Shaping a nanobody against a Sphingomonas DUF6916 protein

The starting design is a nanobody that sits against a DUF6916 family protein from Sphingomonas, using its three binding loops (CDR1 to CDR3) and part of its framework.

Target: MTEELLPRPMVLEEFTPLVGKIVRVDCEPRNVDLTLVEAAPLPDRGATPRPPFVVIFHSDPKVKLLAGIYAMRSGSFGPALVYLENTVPPRDAVPGHYYQAVFN

Starting nanobody: QVQLVESGGGSVQAGGSLRLSCVASGDTSSIQAMGWFRQAPGKEREGVAALILNTGTTYYADSVKGRFTVSLDNAKNTVYLQMNSLKPEDTALYYCAAITVLAGSKNPGDMQAYWGQGTQVTVSA

Predicted structure:
Amino acid sequence: MTEELLPRPMVLEEFTPLVGKIVRVDCEPRNVDLTLVEAAPLPDRGATPRPPFVVIFHSDPKVKLLAGIYAMRSGSFGPALVYLENTVPPRDAVPGHYYQAVFN
Amino acid sequence: QVQLVESGGGSVQAGGSLRLSCVASGDTSSIQAMGWFRQAPGKEREGVAALILNTGTTYYADSVKGRFTVSLDNAKNTVYLQMNSLKPEDTALYYCAAITVLAGSKNPGDMQAYWGQGTQVTVSA
Repeated sequence: MTEELLPRPMVLEEFTPLVGKIVRVDCEPRNVDLTLVEAAPLPDRGATPRPPFVVIFHSDPKVKLLAGIYAMRSGSFGPALVYLENTVPPRDAVPGHYYQAVFN
Repeated sequence: QVQLVESGGGSVQAGGSLRLSCVASGDTSSIQAMGWFRQAPGKEREGVAALILNTGTTYYADSVKGRFTVSLDNAKNTVYLQMNSLKPEDTALYYCAAITVLAGSKNPGDMQAYWGQGTQVTVSA
């Protein structure tokens, strides 16, 4: 439970099965659901301990998350700490807010 | 860098209460979560309680739910663990932990965990 909330290395392969699925983020007064819309490698210049990647999430327009760490879970994934921040919506985006988590 | 100093440990009889404190100093603006862990002799470390500062969300081990309360005093950079209805099974060395993100970094992989030295809690039957 609380041990899973310590930082740990994560890999792209943990997220790719979740693309298109709901990820629940713990918040008060009630939890928030995000959709994981993309998980993709980033250019690897050999300077990072693991292959870098980015994960993109979307929220309903009524949900607005500030940048910071969040505990998230989906099925057997998590709970795990992930730092989320707003990012630019993709071209032809569904209305709402987009967030990214960058892993190196 | 973040430094953590725990206090409030001691010996009590079963059914008693203790309040642990953990004061953070240094780069405290980088702290994103704080919590309490414990380790009894011959056992693996276990998480007890945690609080995520951004959301105010709290987490508890099943064995302490309803008996322990984690709280934060932002003005003092201090996290507390109120421990009520203590049991001999709660006997352990209690550690404070803080999770940070480096200032100016957007990289989630830069999360760091900082630990205190621990404070002993002993509960006698």

All structures and changes in binding here come from a computational model that judges predicted interfaces, and none is measured. Numbering runs sequentially along each chain rather than by an antibody scheme, and residues belong to the nanobody unless assigned to the target.

Framework residues Phe37 and Trp115 rest on the target's Leu6, while CDR1's Gln32 hydrogen-bonds to the target's Ile69 backbone. CDR2 meets the target's Asp26, Cys27 and Tyr70, and CDR3 covers its Pro7, Leu81 and Tyr83. Each step starts from the running best, initially this design.

1. What happens with glutamate in place of Asn54, tryptophan in place of Pro108 and lysine in place of Met111? Asn54 hydrogen-bonds to the target's Tyr70, Pro108 grazes its Tyr83, and Met111 lies against its Pro7, Ile69, Leu81, Val82 and Tyr83. Computed binding goes down sharply. The nanobody adopts a different pose, with Glu54 on the target's Arg30, Trp108 on its Glu28 and Pro29, and Lys111 without a steady partner. Charging a hydrophobic contact is a plausible cause, though the three substitutions cannot be separated here.

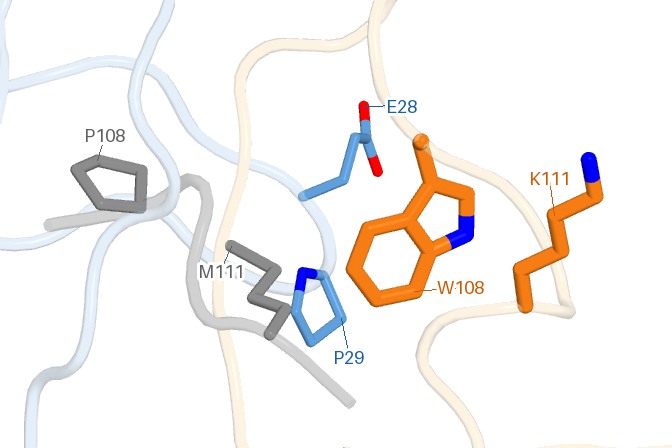
Trp108 and Lys111 with the target's Glu28 and Pro29, the old binder laid onto the new pose; old side chains are gray, new ones orange and target residues blue. The close-ups each come from a single predicted structure, whose polar contacts are dashed; the description keeps to bonds found in a majority of the models.

2. How about leucine in place of Met34, lysine in place of Pro108 and valine in place of Ala113? Met34 has no steady target contact, while Pro108 and Ala113 only brush the target's Tyr83 and Pro7, respectively. The trio is expected to enhance affinity and becomes the running best. Leu34 stays out of contact, but Lys108 packs against that tyrosine and Val113 against that proline. Firming up two marginal contacts may explain the gain, although no substitution earns the credit alone.

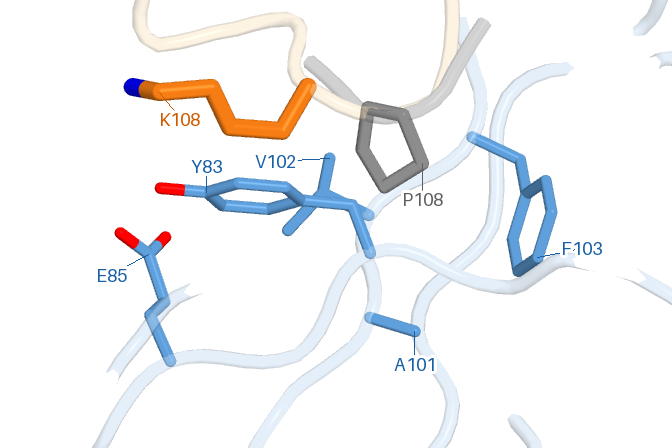
Lysine in place of Pro108, with target residues including Tyr83 and Glu85.

3. What does tyrosine do in place of Val113, the CDR3 residue on the target's Pro7? It is predicted to be harmful. Tyr113 keeps the proline contact, but Trp115 loses the target's Leu6, suggesting that the ring crowds its neighbor.

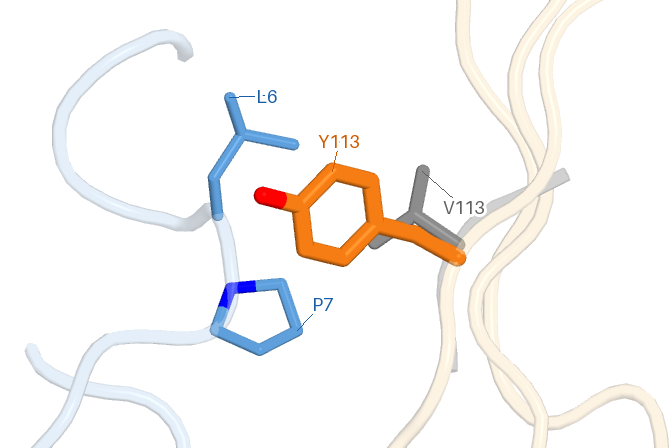
Tyrosine in place of Val113, with the target's Leu6 and Pro7.

4. What comes of phenylalanine in place of Tyr59? This CDR2 tyrosine lies against the target's Leu5 and Asp26 and hydrogen-bonds to the latter. Computed binding goes down. Phe59 retains both packing contacts and adds the target's Ala71, but it has no hydroxyl to offer the aspartate. The added packing apparently cannot repay the lost hydrogen bond.

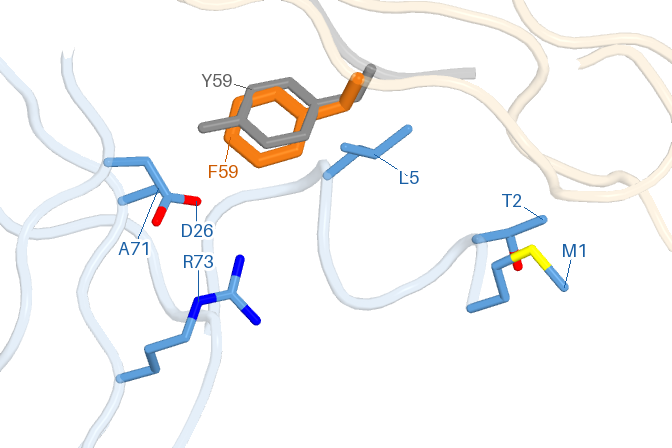
Phenylalanine in place of Tyr59, with target residues including Leu5, Asp26 and Ala71.

5. How does the design fare with glutamate in place of Ile99, a CDR3 residue touching the target's Pro7? The substitution is expected to reduce affinity greatly. Glu99 still meets the proline and Lys106 gains a salt bridge to the target's Glu85, but Lys108 leaves the target's Tyr83 and Met111 its Val82. A carboxylate probably pays heavily for giving up water in such hydrophobic surroundings.

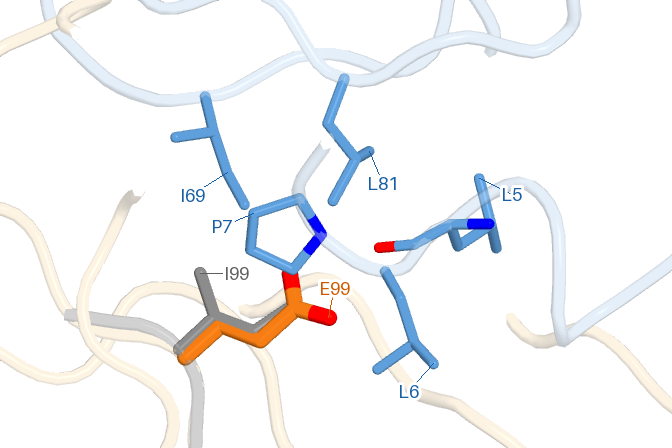
Glutamate in place of Ile99, with target residues including Leu6, Pro7 and Leu81.

6. What follows from lysine in place of Tyr59, phenylalanine in place of Ile99 and aspartate in place of Val113? The tyrosine bonds to the target's Asp26, and the other two rest on its Pro7. The combination is predicted to be very harmful. No reliable pose emerges, so there are no new contacts to read and no single substitution to blame.

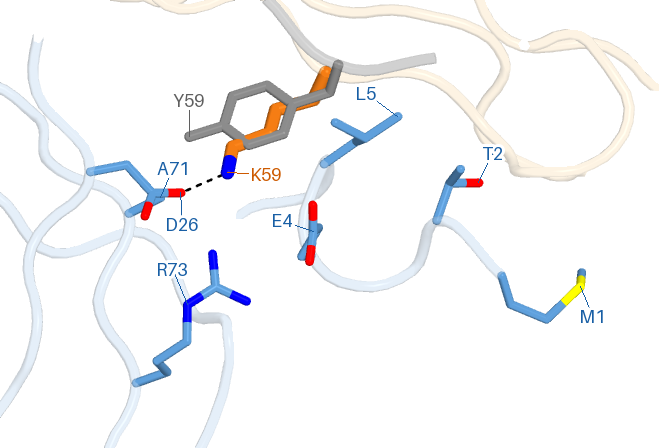
Lysine in place of Tyr59, with target residues including Leu5, Asp26 and Arg73.

7. And phenylalanine in place of Val101, valine in place of Asp110 and glutamate in place of Val113? These CDR3 residues, in order, lean on the target's Tyr83, skim its Asn104 and press on its Pro7. Together the substitutions are expected to reduce affinity. Each replacement keeps its predecessor's contact, yet Asn107 loses the target's Asn104 and Lys108 its Tyr83. The loop may be shifting, and charge beside the proline is one suspect among three.

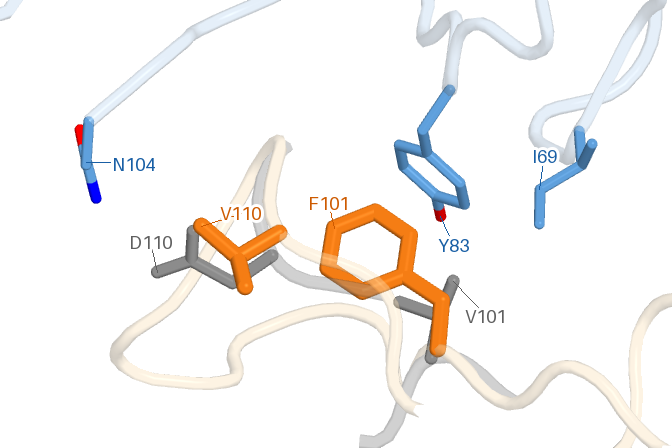
Phenylalanine in place of Val101 and valine in place of Asp110, with the target's Ile69, Tyr83 and Asn104.

8. What is the effect of glycine in place of Ala50, a CDR2 residue that only just reaches the target's Thr2? Computed binding goes up, and this becomes the running best. Gly50 merely brushes the target's Met1, but Thr55 gains a backbone-to-backbone hydrogen bond with the target's Glu28. A few contacts lapse, including Gly47's hydrogen bond to the target's Thr2. Removing the methyl group may let CDR2 settle differently.

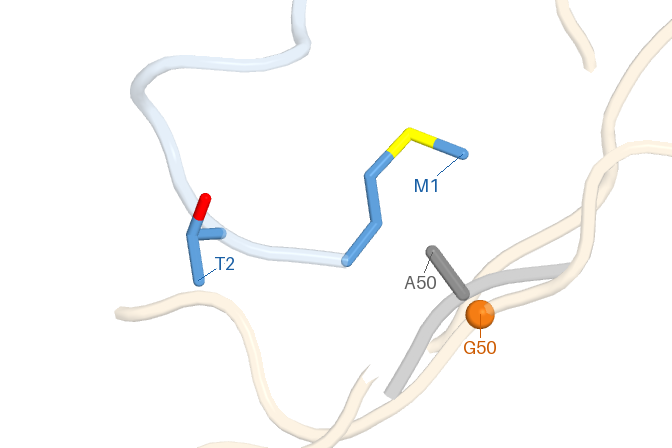
Glycine in place of Ala50, with the target's Met1 and Thr2.

9. What about serine in place of Ala103, which has no lasting target contact in CDR3? It is predicted to be harmless, with no real gain, so the running best stands. Ser103 also stays clear of the target, likely leaving its hydroxyl little to do.

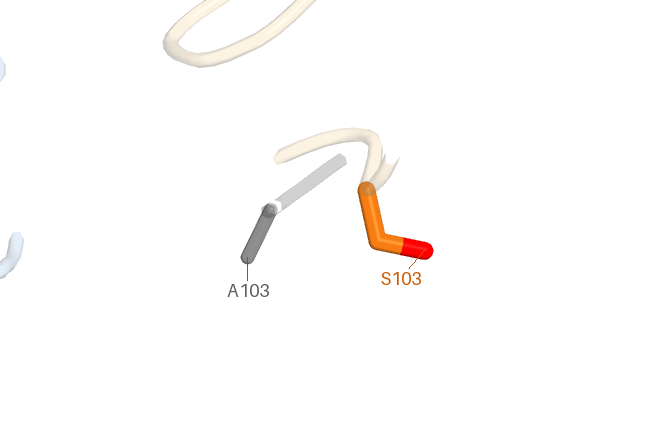
Serine in place of Ala103, with no target residue near enough to draw.

10. What does lysine in place of Met111 do on its own? The methionine nestles among the target's Pro7, Ile69, Leu81 and Val82. Computed binding goes down steeply, and the model finds no trustworthy pose. Lysine is similarly long and flexible, so its charge is the likely problem on this hydrophobic patch. This substitution could be enough to explain the loss in step 1.

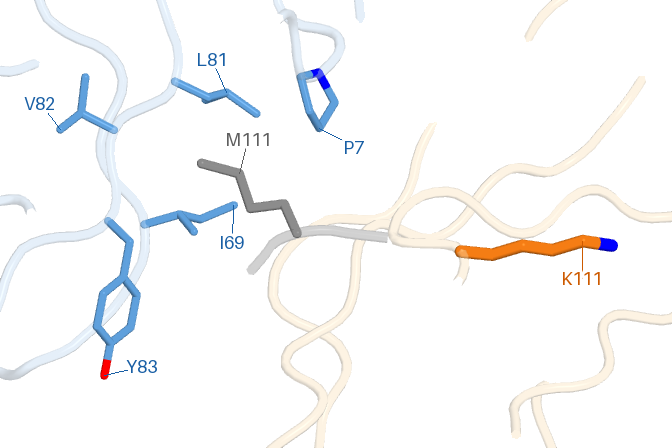
Lysine in place of Met111, the variant laid onto the earlier pose, with the target's Pro7, Ile69, Leu81, Val82 and Tyr83.

11. What happens with lysine in place of Gly109, a CDR3 residue glancing off the target's Tyr83? Computed binding stays about level, and the substitution is not kept. Lys109 does pack against the tyrosine, but an extra contact, perhaps at an exposed rim, need not pay.

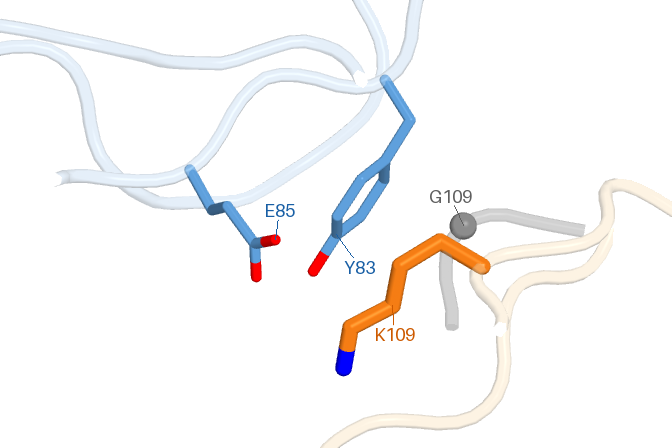
Lysine in place of Gly109, with the target's Tyr83 and Glu85.

12. How does tryptophan behave in place of Ala33, a CDR1 residue in faint contact with the target's Met1 and Ile69? It is predicted to be severely harmful. Trp33 only grazes the target's Leu5. CDR3 gains some packing, but Arg45 loses a salt bridge to the target's Glu3 and Thr55 its bond to the target's Glu28. The large ring probably forces the interface to rearrange.

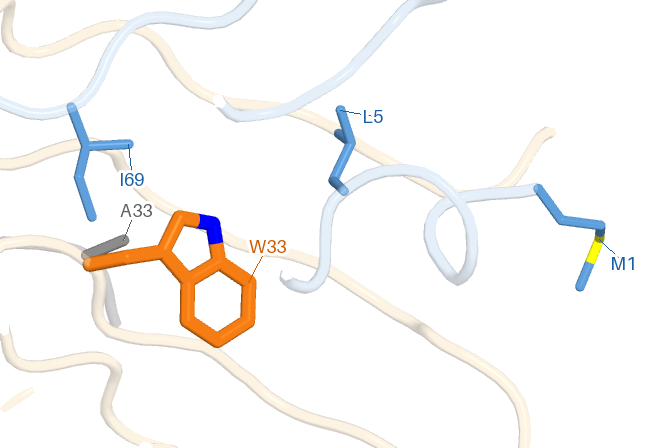
Tryptophan in place of Ala33, with the target's Met1, Leu5 and Ile69.

13. With Gly50 now present, what does phenylalanine do in place of Tyr59, still hydrogen-bonded to the target's Asp26? It is again expected to reduce affinity. The ring touches the target's Leu5, Asp26 and Ala71 as in step 4, and the same result in a second background strengthens the case for the hydroxyl.

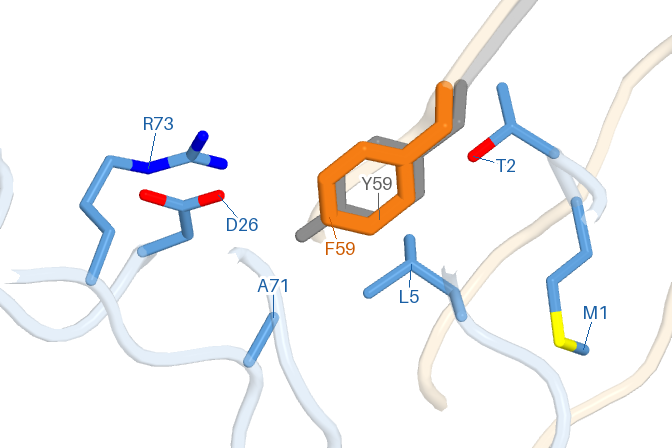
Phenylalanine in place of Tyr59, with target residues including Leu5, Asp26 and Ala71.

14. What results from isoleucine in place of Leu51, a CDR2 residue with no steady target partner? The swap is predicted to be harmless but no better, and is set aside. Ile51 makes no steady contact either. Ile52 gains the target's Ile69 and Thr57 its Glu28, while Thr55 loses its backbone bond, changes that may roughly cancel.

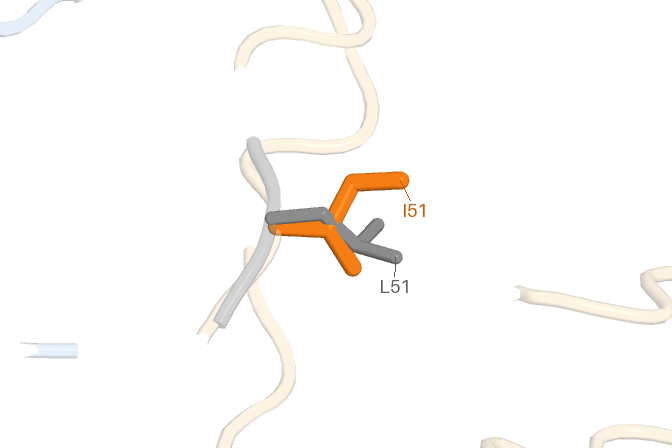
Isoleucine in place of Leu51, with no target residue within drawing range.

15. How about leucine in place of Asn54, which packs against and hydrogen-bonds to the target's Tyr70? Computed binding hardly moves, leaving the running best unchanged. Leu54 gives up the bond but spreads over the target's Leu66, Gly68 and Tyr70. Here, nonpolar packing seems a fair trade for a polar contact.

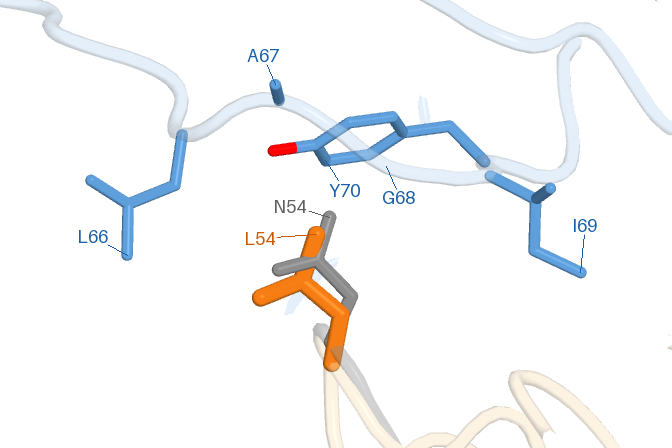
Leucine in place of Asn54, with target residues including Leu66, Gly68 and Tyr70.

16. What comes of arginine in place of Thr55, histidine in place of Gly56 and leucine in place of Tyr59? Thr55 touches the target's Cys27 and Tyr70 and bonds to its Glu28, which Gly56 skims, while Tyr59 bonds to its Asp26. The set is predicted to be harmful. Arg55 keeps the cysteine contact but bonds to the target's Lys64 backbone instead, His56 remains marginal, and Leu59 packs without a hydrogen bond. That last loss fits steps 4 and 13, though the other substitutions may contribute.

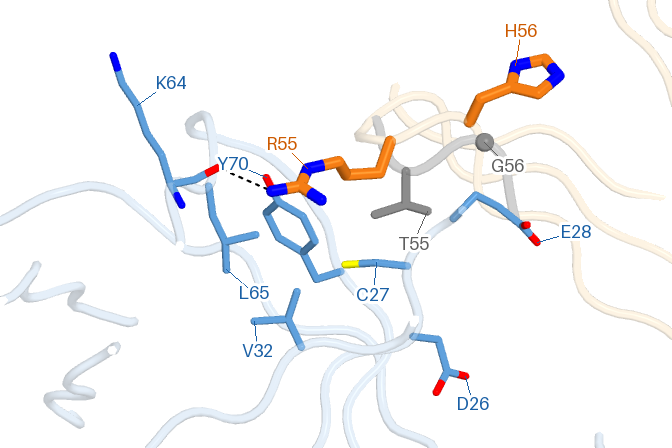
Arginine in place of Thr55 and histidine in place of Gly56, with target residues including Cys27, Glu28, Lys64 and Tyr70.

17. What does glycine do in place of Leu102, a CDR3 residue that makes no steady contact with the target? It is expected to enhance affinity and becomes the running best. Gly102 has no steady contact either, so the contacts do not explain the gain. Extra freedom for the loop is one possibility.

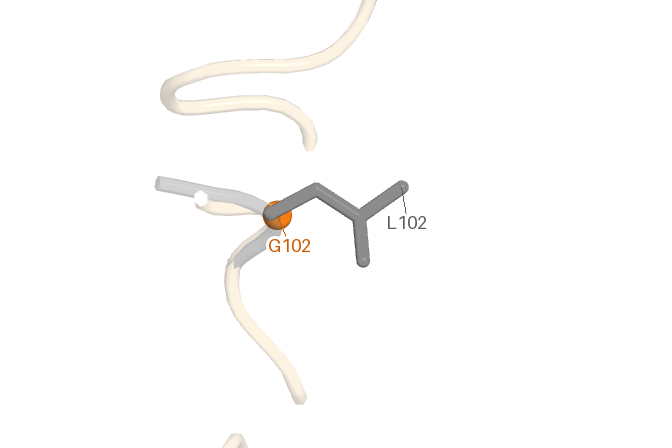
Glycine in place of Leu102, with no target residue close enough to show.

The overall best carries Leu34, Gly50, Gly102, Lys108 and Val113. Its interface is modelled with confidence, and its predicted binding is far better than the starting design's.

Final nanobody: QVQLVESGGGSVQAGGSLRLSCVASGDTSSIQALGWFRQAPGKEREGVAGLILNTGTTYYADSVKGRFTVSLDNAKNTVYLQMNSLKPEDTALYYCAAITVGAGSKNKGDMQVYWGQGTQVTVSA

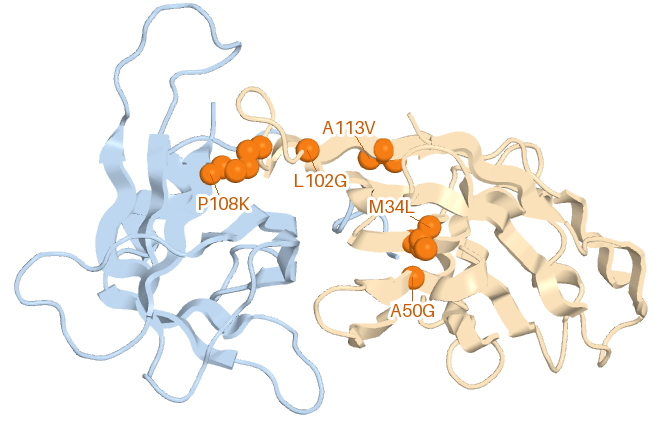
The whole final complex, with the target pale blue, the nanobody pale orange and side chains that differ from the start as orange spheres.

The predictions favor a hydrophobic core against the target's Leu6, Pro7, Ile69 and Leu81, supplied by Met111, Ile99 and a compact Val113, with Phe37 and Trp115 alongside. Around it they favor specific polar partners, most clearly Tyr59's hydroxyl for the target's Asp26. The best model also pairs Gln32 with the target's Ile69 backbone, Thr55 with its Glu28 backbone, Arg45 with its Glu3 and Lys108 with its Glu85, though none of these bonds is tested alone. Glycine is preferred at nanobody positions 50 and 102, while position 54 accepts asparagine or leucine. The predictions argue against charge at nanobody positions 99 and 111, large rings at 33 and 113, and losing the hydroxyl at 59.